The target is an RcnB family protein from Rhodobacterales.

Target sequence: MKFFLTALTALALSAGAAAAQERKIGSYTAMIGPQDLVNSSGKRLTSAGAILAQDRANYHRFGIRQQGDQGDPWFGARGQRAAIPSLVQMPDWAAKRIVTQGAFVFVTVYATPDGQMTRLHVQIPG

Starting binder: DEEDEVVEILNSLFASALKRKNPKYSRKRFRRRFKKALKRRGLRPTAESDKLADSFARALARRLSQ

All structures and binding outcomes here are computed predictions, not assay measurements.

If the starting binder, which serves as the parent, is given Asn11Gln + Ala15Gln, it is predicted to bind much worse. In the parent's first helix, Asn11 grazes the target's Gln123 and Pro125, and Ala15 rests against its Gly126. The mutant cannot be placed reliably. Longer side chains may crowd this edge, though either change could be responsible.

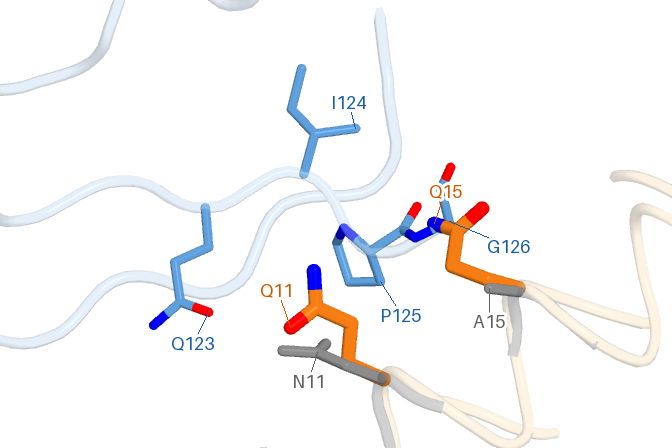
Asn11Gln + Ala15Gln near target Gln123, Pro125 and Gly126, with old side chains gray, new ones orange and target residues blue. Here and below, any dashes link polar atoms that lie close in one sampled model; only those that persist from model to model count as bonds in the text.

In the Glu3Lys mutant, predicted recognition of the target is far poorer. Glu3, early in helix 1, hydrogen-bonds to the target's Ser27. Lysine cannot accept that bond and brings positive charge near the target's Lys24, which may explain why no dependable binding mode emerges.

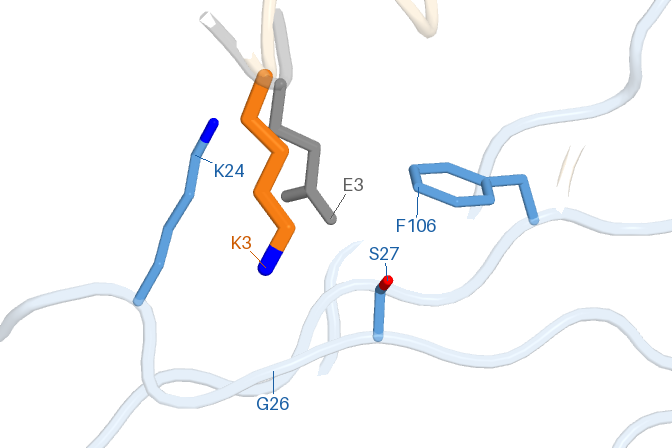
Glu3Lys beside target Lys24, Ser27 and Phe106.

For Arg27Leu + Lys51Glu, the predicted strength of binding shrinks. The binder's Arg27, in helix 2, brushes target Gln67, whereas leucine makes no lasting contact. Position 51, in helix 3, skims target Gln70 with either side chain. Hydrogen bonds from binder Ser55 to Gln70 and binder Arg58 to Gln67 also disappear, so the cost may be indirect.

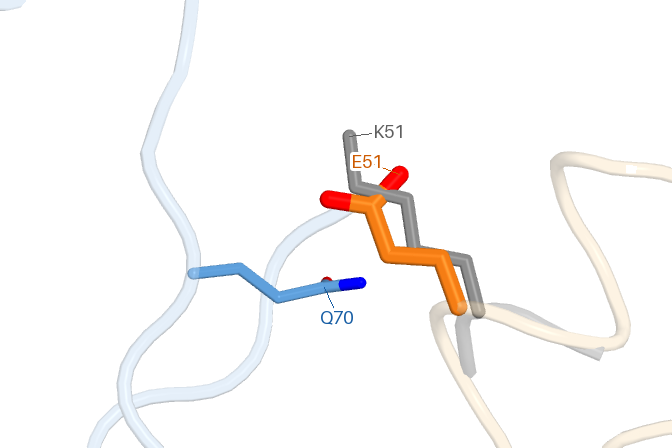
Lys51Glu beside target Gln70.

Given Phe56Asp + Arg62Leu, the binder is expected to bind much worse. In helix 3, Phe56 lies against the target's Thr29, Phe104 and Pro125, while Arg62 leans on its Met31 and hydrogen-bonds to its Gln66. The mutant's placement is uncertain. Aspartate puts charge on a largely nonpolar patch, and leucine's side chain cannot hydrogen-bond; both could contribute.

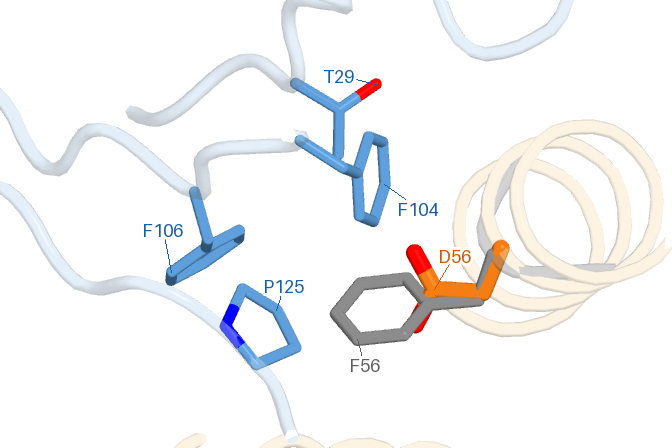
Phe56Asp with target Thr29, Phe104, Phe106 and Pro125.

In the Arg27Met + Phe56Met mutant, modelled recognition is far poorer, with no well-defined complex. The binder gives up an arginine that only grazes target Gln67, along with the ring that meets target Thr29, Phe104 and Pro125. The ring seems the greater loss, but this pair cannot establish that.

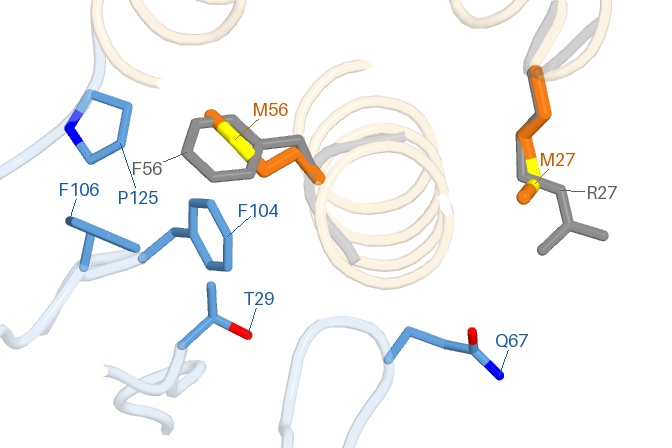
Arg27Met + Phe56Met with target Thr29, Gln67, Phe104 and Pro125.

For Ala59Leu, expected binding strength shrinks sharply. The methyl group of Ala59, in helix 3, sits against target Phe104. Leucine is also nonpolar, yet the mutant finds no clear position, suggesting that the extra bulk does not fit.

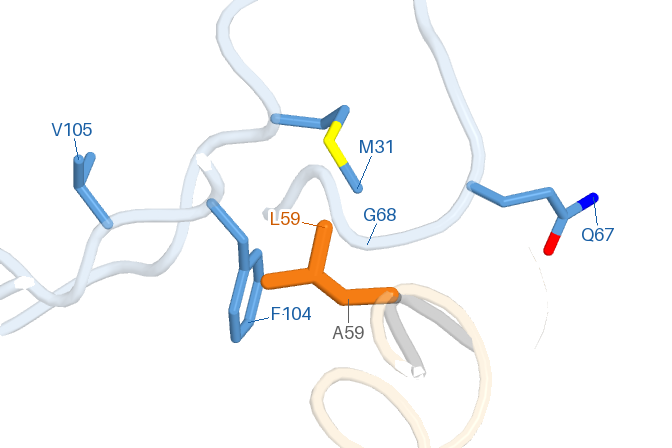
Ala59Leu among target Met31, Gln67, Gly68 and Phe104.

If the parent receives Phe56Leu + Arg58Phe, it is predicted to bind much worse. Leucine offers less surface than Phe56 to the target's Phe104 and Pro125. Binder Arg58 both lies along and hydrogen-bonds to target Gln67, and a phenyl ring cannot supply that bond. The complex becomes uncertain, and the two effects cannot be separated.

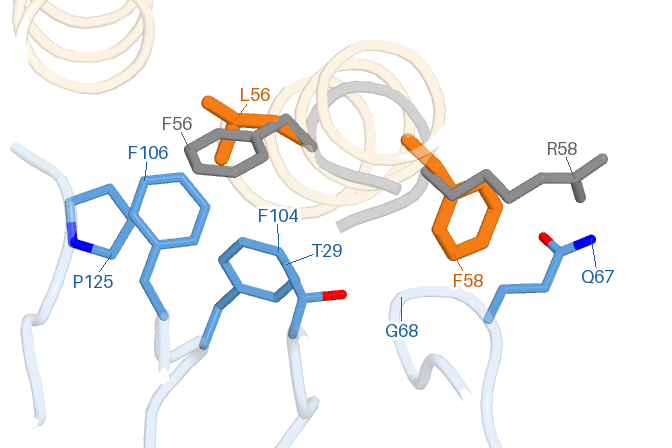
Phe56Leu + Arg58Phe with target Thr29, Gln67, Phe104 and Pro125.

In the Ser55Glu mutant, predicted recognition is poorer. The binder's small Ser55 nestles against target Thr29 and Gln70, hydrogen-bonding to the latter. Glutamate leaves the binding mode unresolved, perhaps because a long, charged side chain is hard to accommodate so close to the target.

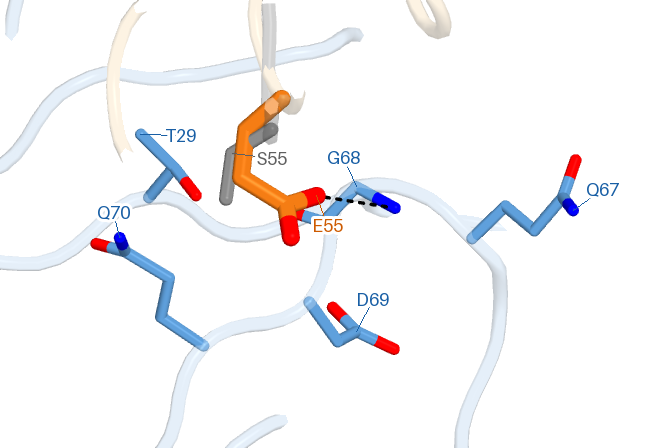
Ser55Glu beside target Thr29, Gly68, Asp69 and Gln70.

For Phe56Met alone, computed binding strength falls steeply, again without a trustworthy placement. This change is therefore damaging even without Arg27Met. Methionine is hydrophobic but flexible, so the target's Thr29, Phe104 and Pro125 appear to favor a broad, rigid ring.

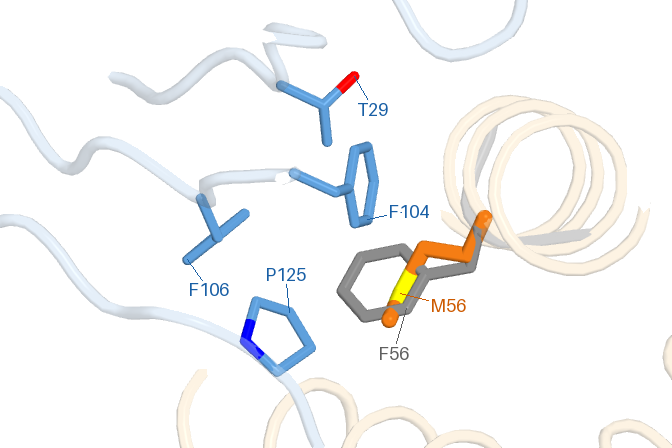
Phe56Met against target Thr29, Phe104, Phe106 and Pro125.

Given Glu3Leu, the binder is predicted to bind worse, and its position becomes uncertain. Leucine cannot make Glu3's hydrogen bond to target Ser27. The penalty is milder than with lysine, consistent with a site that prefers an acid and tolerates a neutral residue better than a base.

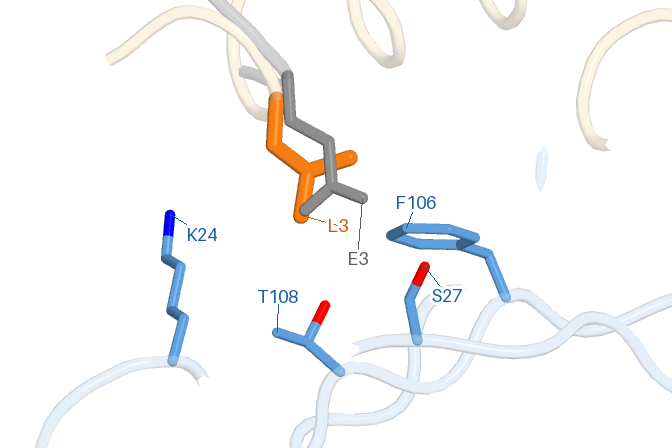
Glu3Leu near target Lys24, Ser27 and Phe106.

In the Ser55His mutant, modelled recognition is far poorer, and the partners have no clear arrangement. Histidine can hydrogen-bond, but its ring needs much more room than serine occupies against target Thr29 and Gln70. As with glutamate, size is a plausible cause.

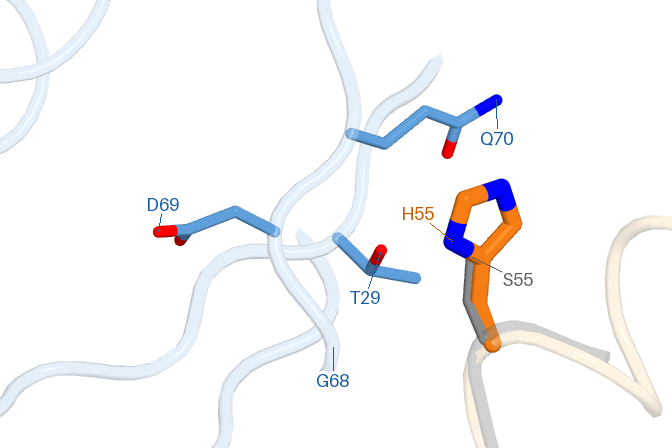
Ser55His beside target Thr29, Gly68 and Gln70.

For Phe14Glu, predicted binding strength drops heavily. Phe14 reaches from helix 1 to the target's Phe104 and Pro125, sharing them with binder Phe56. No reliable complex is modelled with glutamate, probably because a carboxylate would shed water there without gaining a polar partner.

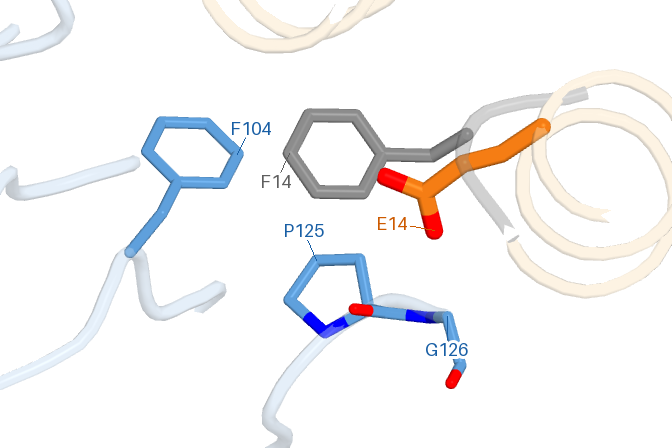
Phe14Glu facing target Phe104, Pro125 and Gly126.

If given Ser55Asn + Ala59Ser, the binder is expected to bind much worse. Asparagine enlarges the residue next to target Thr29 and Gln70, while serine brings a hydroxyl to the methyl contact with target Phe104. Either crowding or misplaced polarity could account for the mutant's ill-defined placement.

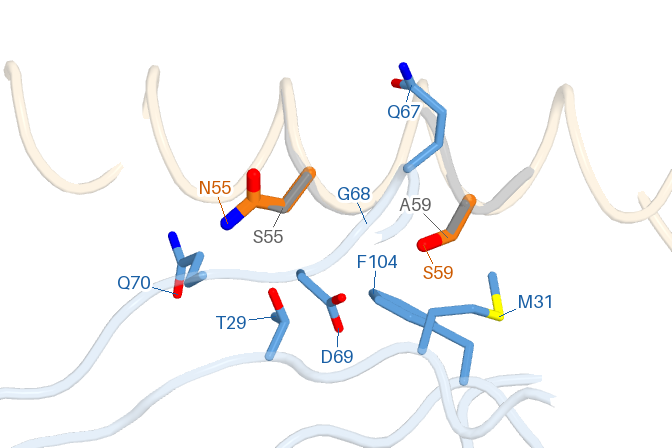
Ser55Asn + Ala59Ser with target Thr29, Gln70 and Phe104.

In the Val7Pro mutant, expected recognition is far poorer, with no dependable docking. Binder Val7 makes a nonpolar contact with target Phe106. Proline lacks the backbone hydrogen that a helix uses for bonding, so it may distort helix 1 as well as disturb that contact.

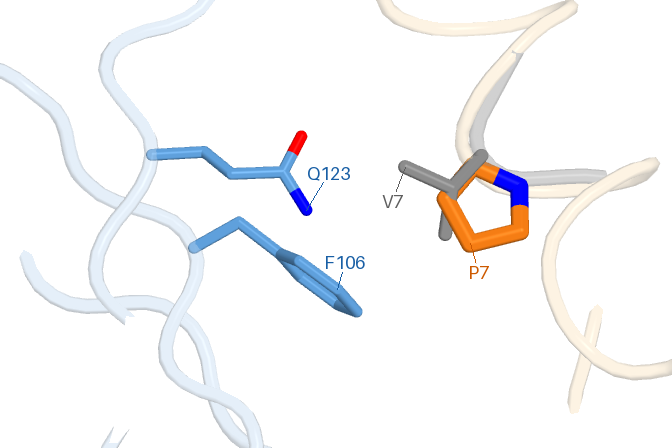
Val7Pro near target Phe106 and Gln123.

For Ala59Gly, predicted binding strength shrinks greatly, and the binder's position is unclear. Glycine removes the methyl that touches target Phe104 and tends to loosen helices. Taken with the leucine result, this suggests a space closely matched to alanine.

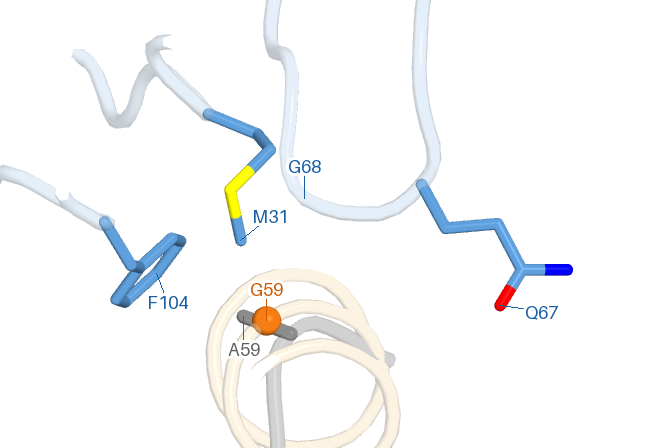
Ala59Gly with target Met31, Gly68 and Phe104.

If the binder is given Phe14Trp, it is predicted to bind much better. Tryptophan keeps the contacts with target Phe104 and Pro125, and its larger ring system probably covers them more fully. Binder Glu3 now also touches target Phe106, and binder Ser55 meets target Gly68, while binder Ala15 loses contact with target Gly126. This mutant becomes the parent.

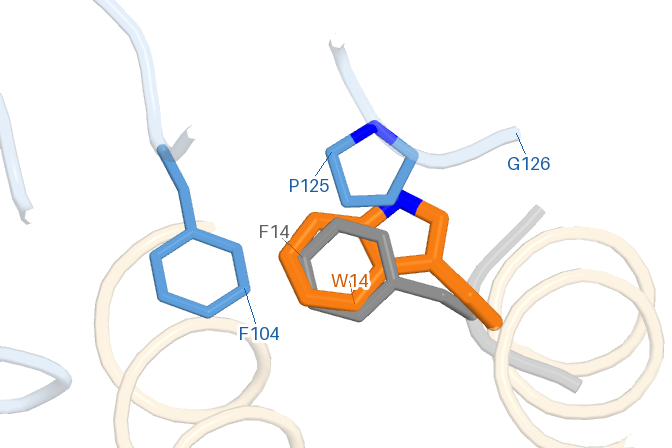
Phe14Trp against target Phe104, Pro125 and Gly126.

In the Arg63Glu mutant of this parent, predicted recognition is far poorer. Arg63, in helix 3, lies near the target's like-charged Arg97, so reversing its charge might seem helpful. Yet glutamate finds no stable partner, and the binder shifts on the target. The contacts do not explain the size of the loss.

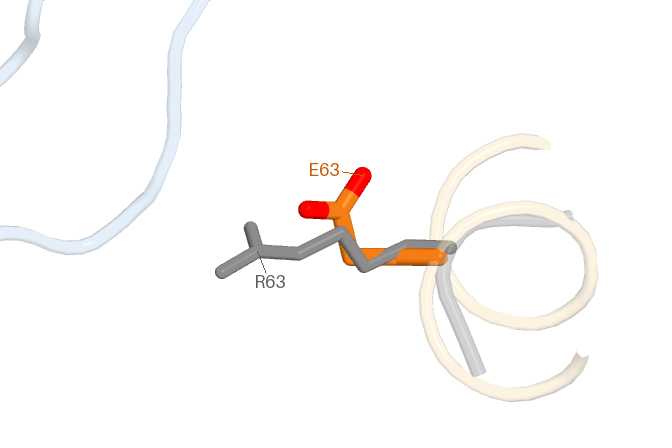
Arg63Glu, with no target residue close enough to be drawn.

For Asp4Glu + Ser55Ala, made on the Phe14Trp parent, the predicted strength of binding grows. In helix 1, Asp4 forms a salt bridge with target Lys24, whereas Glu4 has no persistent contact. Ala55 gives up serine's hydrogen bonds to target Thr29 and Gln70 but stays snug against both and against target Gly68. A compact, helix-favoring residue may matter more than those bonds, though neither change can be credited alone. Both are kept.

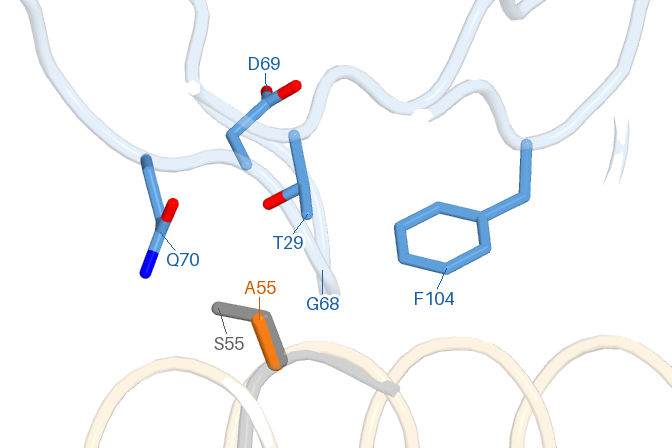
Ser55Ala among target Thr29, Gly68 and Gln70.

The best design carries Asp4Glu + Phe14Trp + Ser55Ala. It is predicted to bind far better than the starting binder, and its interface is modelled with confidence.

Final binder: DEEEEVVEILNSLWASALKRKNPKYSRKRFRRRFKKALKRRGLRPTAESDKLADAFARALARRLSQ

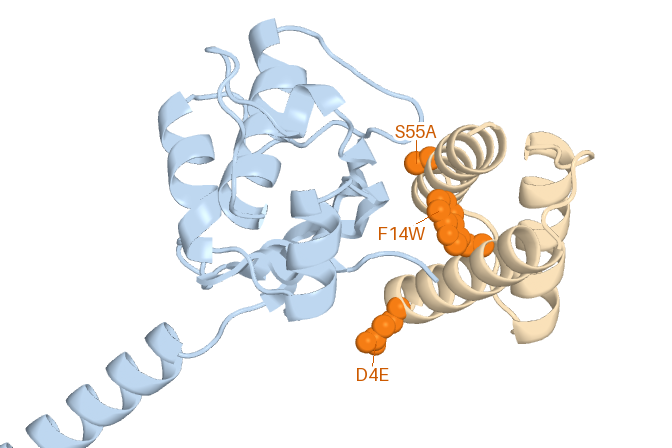
The final complex, with the target pale blue, the binder pale orange and the side chains at 4, 14 and 55 as orange spheres.

The predictions favor a binder that covers the target's Phe104 and Pro125 with aromatic rings, tryptophan at binder position 14 and phenylalanine at 56. Beside these, the binder's nonpolar Val7 and Leu52 meet target Phe106. Where helix 3 approaches most closely, small side chains are preferred: alanine at 59, and alanine or serine at 55.

Polar contacts surround this core. In the final model, binder Asp1 and Glu3 form salt bridges with target Lys24, and Glu3 also bonds to target Ser27. Binder Arg58 and Arg62 hydrogen-bond to target Gln67 and Gln66, respectively, although neither arginine is changed on its own.

The predictions disfavor acids on the aromatic patch, a non-aromatic residue at binder position 56, added bulk at 55 or 59, glycine at 59, proline at 7 and loss of the acid at 3. They also argue against reversing the charge of binder Arg63, however repulsive its surroundings look.